The starting design was an 80-residue minibinder with three helices, modelled against a mostly helical surface of dihydroxy-acid dehydratase from Streptomyces. Nothing was measured in the lab: every structure and every effect described here was computed.

Target sequence: MNGTAPRRRGRPARQEAGTGPSAQQKILDAARTEFAERGYDKTSIRGIAKAAGVDPALVHHYFGTKDEVFAAAIEVSFEPALMLPALLAGGPDGIGERLARFFIGVWENPVTRAPLLAVIRSALTHEAAAKVLRTFVLRRLLERVAEELDVPDPTFRAELAASHMIGIAFLRYVIRAEPLASVDTEEIITMVAPTLQRYLTEA

Starting binder: GPLTPAEEAMERERDRFLAAARRFFDEARARGEEVTPEAHARSYMDLQLRLMREAFGGEDPFGPRFFQRLFDALLDELSR

Predicted starting complex, target first:
Amino acid sequence: MNGTAPRRRGRPARQEAGTGPSAQQKILDAARTEFAERGYDKTSIRGIAKAAGVDPALVHHYFGTKDEVFAAAIEVSFEPALMLPALLAGGPDGIGERLARFFIGVWENPVTRAPLLAVIRSALTHEAAAKVLRTFVLRRLLERVAEELDVPDPTFRAELAASHMIGIAFLRYVIRAEPLASVDTEEIITMVAPTLQRYLTEA
Amino acid sequence: GPLTPAEEAMERERDRFLAAARRFFDEARARGEEVTPEAHARSYMDLQLRLMREAFGGEDPFGPRFFQRLFDALLDELSR
Repeated sequence: MNGTAPRRRGRPARQEAGTGPSAQQKILDAARTEFAERGYDKTSIRGIAKAAGVDPALVHHYFGTKDEVFAAAIEVSFEPALMLPALLAGGPDGIGERLARFFIGVWENPVTRAPLLAVIRSALTHEAAAKVLRTFVLRRLLERVAEELDVPDPTFRAELAASHMIGIAFLRYVIRAEPLASVDTEEIITMVAPTLQRYLTEA
Repeated sequence: GPLTPAEEAMERERDRFLAAARRFFDEARARGEEVTPEAHARSYMDLQLRLMREAFGGEDPFGPRFFQRLFDALLDELSR
């Protein structure tokens, strides 16, 4: 059977960097825009669907509830975390230092820091956003990280490591508490790496 | 030869990696940035792999064949 060539449907414009976004991507882009412009509380599935040019049933099909669409919309802010499984799969030796360096690197780079700051600000000012971050985004991220650990209680250990690094990020980059906000990053990494090593590798 | 553990883990994340790169590319174009698929793919790979390389003490966590395949897949995704 000669399969249909789906990528030929809709007459794609090659010079414009591809065939354009899928319906799922259109919904996600619309959701990000709507949440940014109206805030979590004033955004609705129907409003997202209208902005994306799709039927609301399709939004429910791809994403589910409003909370799930919001979680998907902010997941891109954690895009560097997609590298965490590969980082952890590099083996147990030196894993604490690798994690500390990776985390600090993300927060020291303005491009990767900006969306994380935006998510934190939303979670601090909107209980619904905090619930979504806690229930859907952090749980899923921690589960994927835990899959790479070969230790007892890997989800709990991943959570301990995350809590330590998030605490540092909050004090250094959000609150800007001294001396932590100005300390050389190598000093932070040196002090923290052995603790993360213990969380992730010691039985 | 066979993939290293880090390469295997990255293969499991491949579709998510490509989808995220597509989203950043679409957002850059929506902001009016004139970026080609190749330029964006190179910039995106450079950012992500720099963070990884630094974490591994300056050593590349992926072999050159794996890196090239990932870059080619990214370029194909952004060129669609």

The binder lay on the target through its first two helices. From helix 1, Met10 and Phe17 rested on target Met83, while from helix 2, Leu51, Met52, Ala55 and Phe56 covered a largely hydrophobic patch around target Leu87 and Phe102. Target Glu79 was surrounded by binder Ala20, Phe24, Tyr44 and Gln48. Salt bridges joined binder Arg12, Glu13 and Glu27 to target Glu148, Arg144 and Arg32, respectively.

The first mutant carried Gly57Arg, in the loop after helix 2, where the glycine had no lasting contact with the target. The change was predicted to be strongly unfavorable for binding and was dropped. The binder could no longer be placed reliably. Glycine allows backbone angles that strain other residues, so the loop may have needed it to turn.

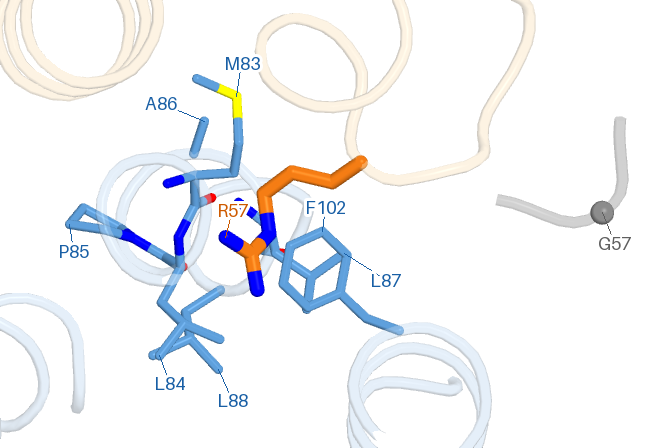
Gly57Arg overlaid on the earlier pose near target Met83, Ala86, Leu87 and Phe102, with the old residue in gray, the new one in orange and target residues in blue. Throughout, dashed lines are the polar contacts of just the one model drawn; only those that persist from model to model count as bonds in the text.

The next mutant combined Tyr44Asn in helix 2 with Ser79Trp in helix 3. Tyr44 had leaned on target Glu79 and hydrogen-bonded to it, while binder Ser79 only grazed target Ala17. Predicted binding was greatly weakened relative to the starting design, which stayed in place. No dependable pose emerged. Asparagine may have been too short to reach the glutamate, or tryptophan too bulky for its site, but the two effects could not be separated.

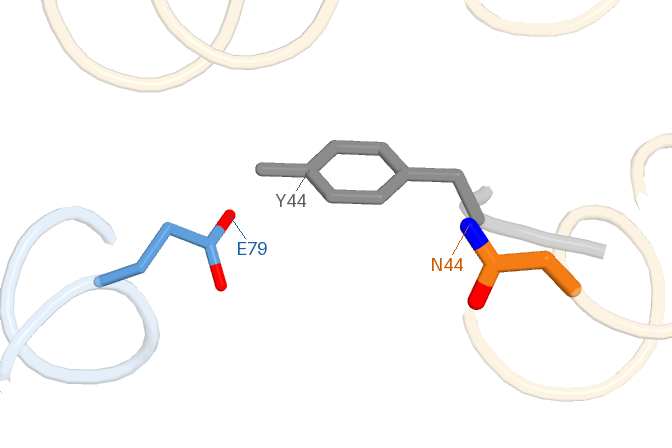
Tyr44Asn superimposed on the earlier pose, beside target Glu79.

Phe17Glu altered a helix 1 residue that lay against target Met83. By the prediction, it was likely to be highly detrimental to binding, and it was not kept. The mutant found no convincing position on the target. A plausible reason was that a charged carboxylate made a poor substitute for an aromatic ring against a nonpolar methionine.

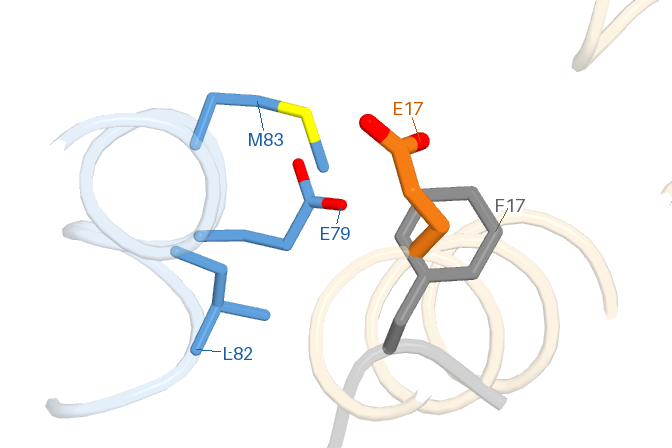
Phe17Glu laid onto the earlier pose, with target Glu79, Leu82 and Met83.

Phe24Arg, farther along helix 1, replaced a ring that touched target Val76 and Glu79. This change was predicted to be favorable for binding, and the mutant became the best design so far. Arg24 still lay against Glu79 and now formed a salt bridge with it, while binder Arg16 lost its packing against target Arg144. Arginine probably suited the site because its long chain preserved contact and its tip supplied the opposite charge.

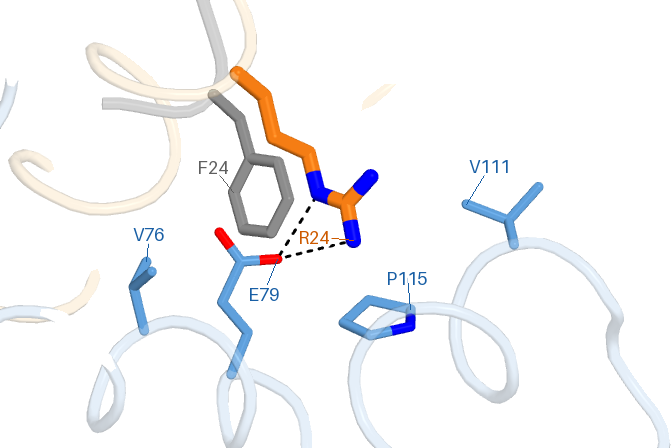
Phe24Arg among target Val76, Glu79, Val111 and Pro115.

On that background, Ala20Gln in helix 1 was paired with Met52Ala in helix 2. Ala20 had touched target Glu79, and Met52 had nestled among target Met83, Ala86, Leu87 and Phe102. Computed binding was weakened relative to the best design so far, and neither change was retained. Gln20 reached target Leu82 as well as Glu79, but Ala52 made no steady contact. Emptying the hydrophobic patch seemed the likelier cause, although neither change was tested alone.

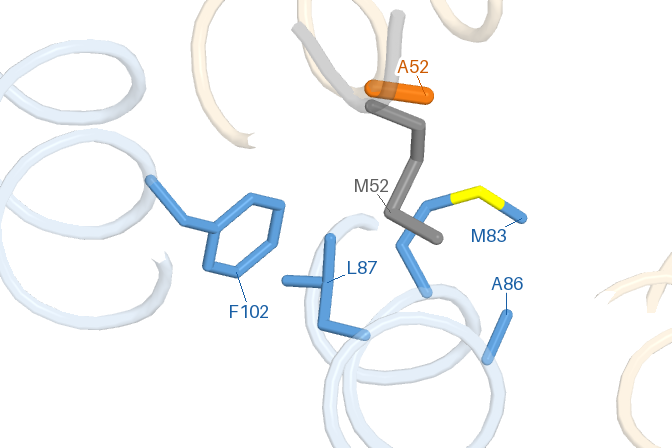
Met52Ala facing target Met83, Ala86, Leu87 and Phe102.

Phe17Ser returned to the helix 1 ring that covered target Met83. Relative to the best design so far, it was expected to be very detrimental to binding and was discarded. No reliable pose was obtained. Since a small neutral residue fared as poorly as glutamate had, the shared problem was probably loss of the large hydrophobic side chain.

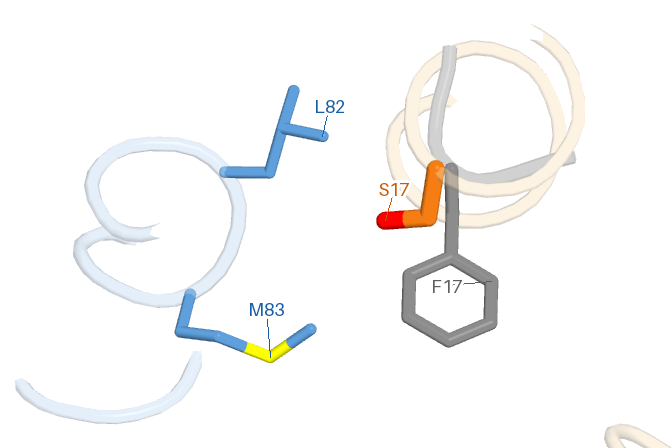
Phe17Ser overlaid on the earlier pose, next to target Leu82 and Met83.

Met52Lys changed the helix 2 methionine that sat among target Met83, Ala86, Leu87 and Phe102. It was predicted to be strongly unfavorable for binding, so methionine stayed. The mutant's placement was too uncertain to assign contacts. Lysine is long and flexible like methionine, but burying its charge among nonpolar groups would presumably have been costly.

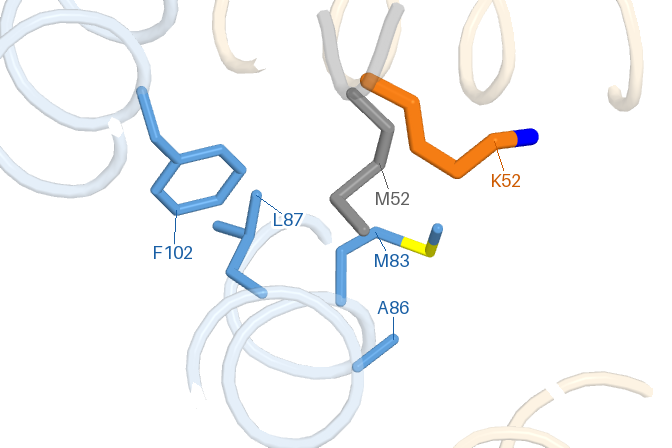
Met52Lys with target Met83, Ala86, Leu87 and Phe102.

Phe56Asp, at the end of helix 2, replaced a ring in contact with target Leu87, Gly90 and Arg98. Modelled binding was essentially unchanged relative to the best design so far, and the change was not adopted. Asp56 touched only Arg98. Binder Met52 lost target Phe102, while binder Ala55 gained target Arg101. An acidic group near arginine might have offset the lost packing, though no salt bridge appeared.

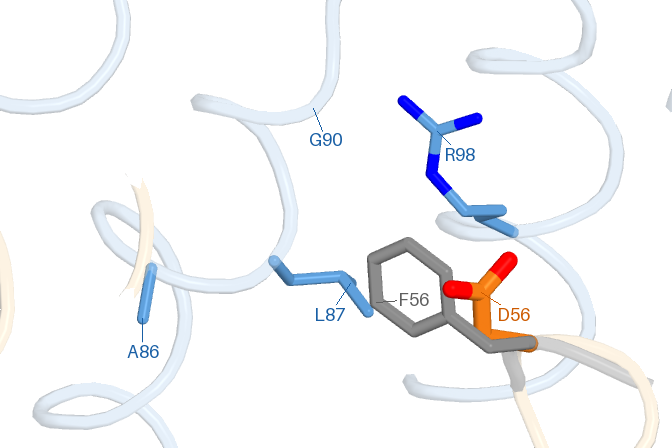
Phe56Asp beside target Ala86, Leu87, Gly90 and Arg98.

Ala6Leu enlarged a residue near the start of helix 1 that rested on target Ala86. The prediction marked it as likely detrimental to binding, and alanine was kept. Leu6 met target Gly90 instead, and binder Phe62 also lost its contact with Ala86. The branched side chain may have fitted awkwardly where the two proteins approached closely.

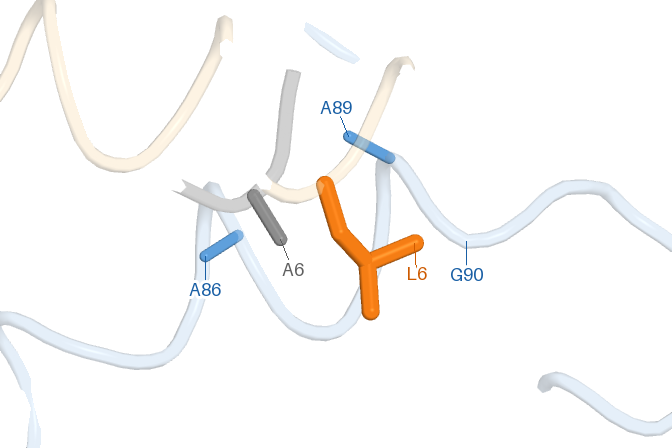
Ala6Leu near target Ala86, Ala89 and Gly90.

Asp60Ser lay in the loop between helices 2 and 3, where the aspartate had no regular partner on the target. It was predicted to be favorable for binding and joined Arg24 in the best design so far. Ser60 made no steady contact either, so the contacts did not explain the gain. An effect on loop shape or overall charge was possible.

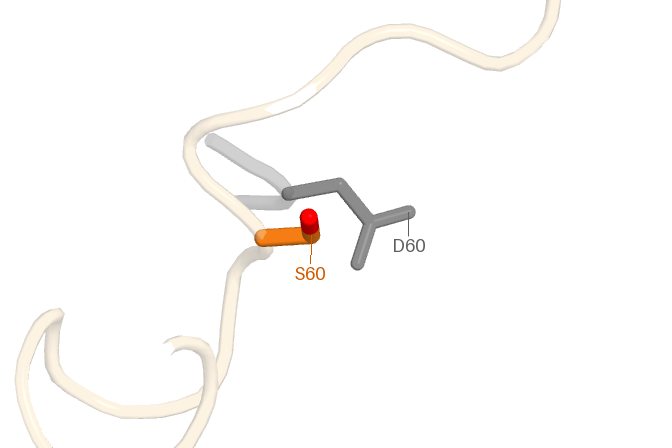
Asp60Ser in the binder loop, with no target residue near enough to be drawn.

The next mutant joined Arg12Asn in helix 1 to Phe67Gln in helix 3. Arg12 had formed a salt bridge with target Glu148, whereas Phe67 had no persistent target contact. Predicted binding improved relative to the best design so far, and both changes were carried forward. Neither new residue engaged the target, but contacts shifted elsewhere. Binder Arg23 settled against target Val76, and binder Arg24 gained a hydrogen bond to the backbone of target Val111. Binder Glu27 no longer sat near the like charge of target Asp29, while binder Pro5 and Asp26 parted from target Ala89 and Gln25, respectively. Helix 1 may have seated itself better, but neither change could be credited alone.

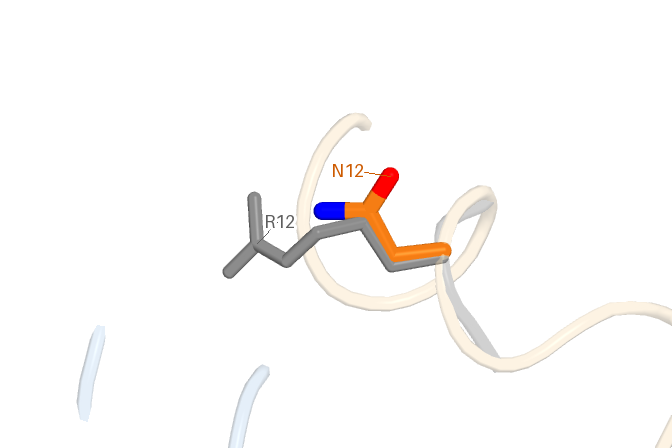
Arg12Asn with the old binder laid onto the new pose and no target residue close enough to show.

Ala6Met revisited the helix 1 alanine on target Ala86. Relative to the best design so far, it was expected to be neutral for binding and was not taken up. Met6 reached target Ala89 and Gly90, while binder Arg24 lost its hydrogen bond to target Val111. Unbranched methionine was perhaps easier to accommodate than leucine, but neither larger residue offered an advantage.

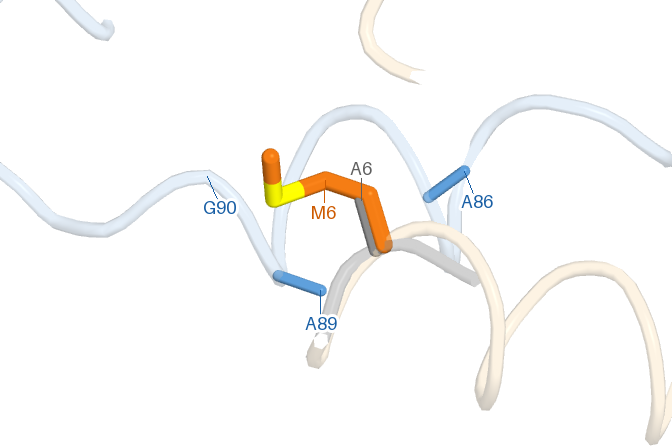
Ala6Met alongside target Ala86, Ala89 and Gly90.

Arg23Met replaced a helix 1 arginine that touched target Val76 and lay near the positive charge of target Arg32. It was predicted to be neutral for binding, and arginine remained. Met23 packed against both residues, and binder Tyr44 gained contact with target Glu79. However, binder Asp26 came close to target Asp29, so one repulsion may simply have been traded for another.

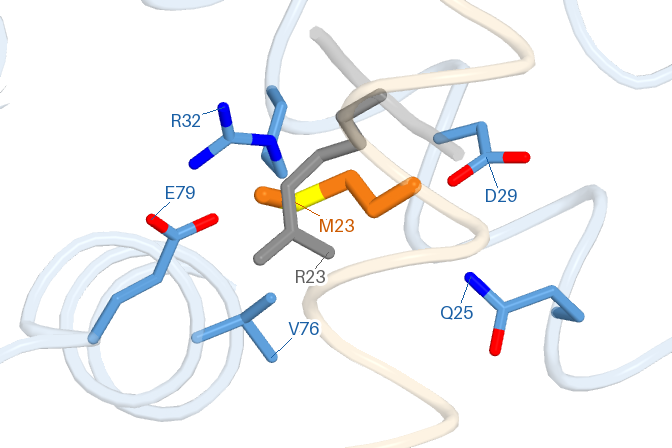
Arg23Met with target Gln25, Asp29, Arg32, Val76 and Glu79.

Phe56Trp enlarged the helix 2 ring that met target Leu87, Gly90 and Arg98. Computed binding was about the same as for the best design so far, which kept its phenylalanine. Trp56 held on to Gly90 and Arg98 but lost Leu87. The site apparently had room for the bigger ring without gaining from it.

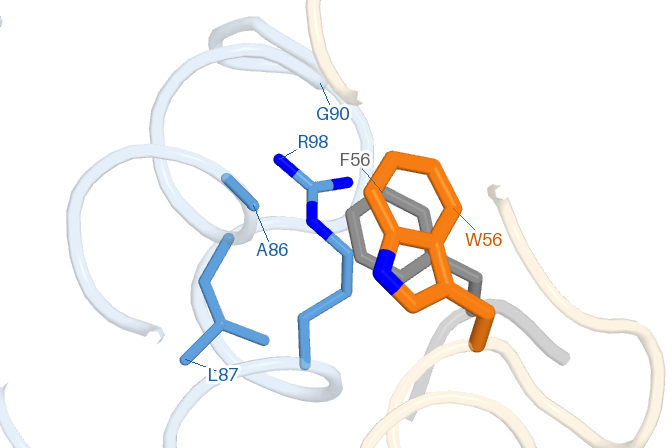
Phe56Trp next to target Ala86, Leu87, Gly90 and Arg98.

Tyr44Gln and Glu54Met were made together in helix 2. By this stage Tyr44 only brushed target Glu79, and Glu54 was just as lightly in touch with target Arg101. The pair was predicted to be detrimental to binding and was set aside. Gln44 had no steady contact, and Met54 lay on target Gly105. Binder Arg23 gained target Gln25, but Arg24 lost its hydrogen bond to target Val111, and binder Arg16 and Glu27 approached the like charges of target Arg144 and Asp29. These polar shifts may have caused the decline, though it could not be assigned to either change.

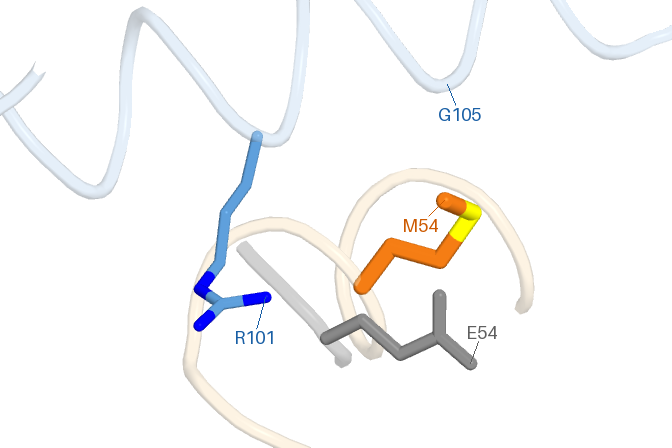
Glu54Met near target Arg101 and Gly105.

Met52Phe put a ring in place of the helix 2 chain that contacted target Met83, Ala86, Leu87 and Phe102. It was modelled as unfavorable for binding and was not retained. Phe52 kept those partners except Phe102, and binder Arg16 moved near target Arg144. Hydrophobicity alone seemed insufficient here, and flexible methionine probably matched the shape of the patch better.

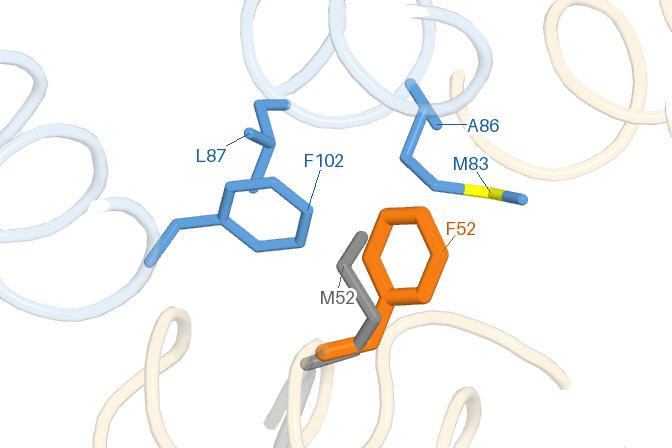
Met52Phe among target Met83, Ala86, Leu87 and Phe102.

Phe56Val shortened the helix 2 side chain lying on target Leu87, Gly90 and Arg98. Predicted binding was much weaker than for the best design so far, and the change was rejected. Val56 reached only Arg98, binder Met52 lost target Phe102, and binder Ala55 lost target Arg98. Removal of the ring could not be the whole reason, because aspartate had been tolerated on an earlier background. Valine, which branches close to the backbone, may have disturbed the helix end while offering no compensating charge.

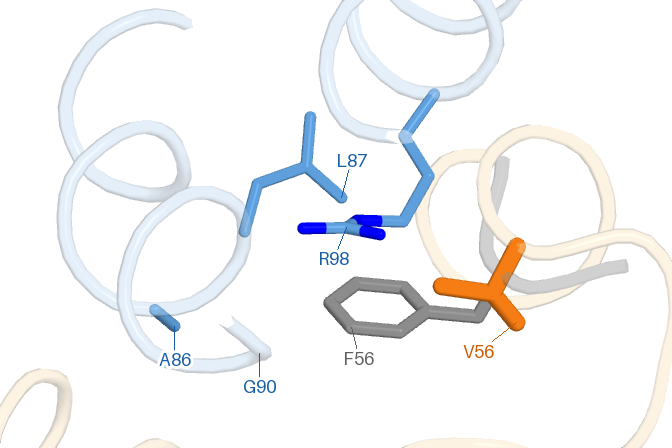
Phe56Val facing target Ala86, Leu87, Gly90 and Arg98.

The best design overall carried Arg12Asn, Phe24Arg, Asp60Ser and Phe67Gln. It ranked far above the start in predicted binding, and its interface was modelled with confidence.

Final binder: GPLTPAEEAMENERDRFLAAARRRFDEARARGEEVTPEAHARSYMDLQLRLMREAFGGESPFGPRFQQRLFDALLDELSR

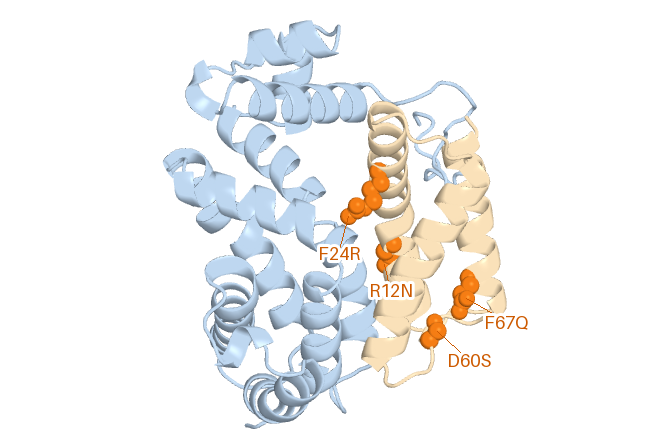
The whole final complex, with the target in pale blue, the binder in pale orange and the side chains that differ from the start as orange spheres.

Against this target, the predictions favored a hydrophobic center with matched charges beside it. The center called for a large nonpolar side chain at binder position 17, as phenylalanine provided on target Met83, and a flexible nonpolar one at position 52, where methionine spanned target Met83, Ala86, Leu87 and Phe102. Binder Leu51, Ala55 and Phe56 completed that cover. Beside it, the predictions preferred arginine at binder position 24 to pair with target Glu79, and binder Glu27 kept its salt bridge with target Arg32. Away from direct contact, they favored binder Gly57, Ser60, and Asn12 together with Gln67. The binder changes to avoid were a small or charged polar residue at 17, lysine or a rigid ring at 52, valine at 56, leucine at 6 and arginine at 57. Alanine at 52 and replacements of Tyr44 also looked risky, although they were tested only alongside other changes.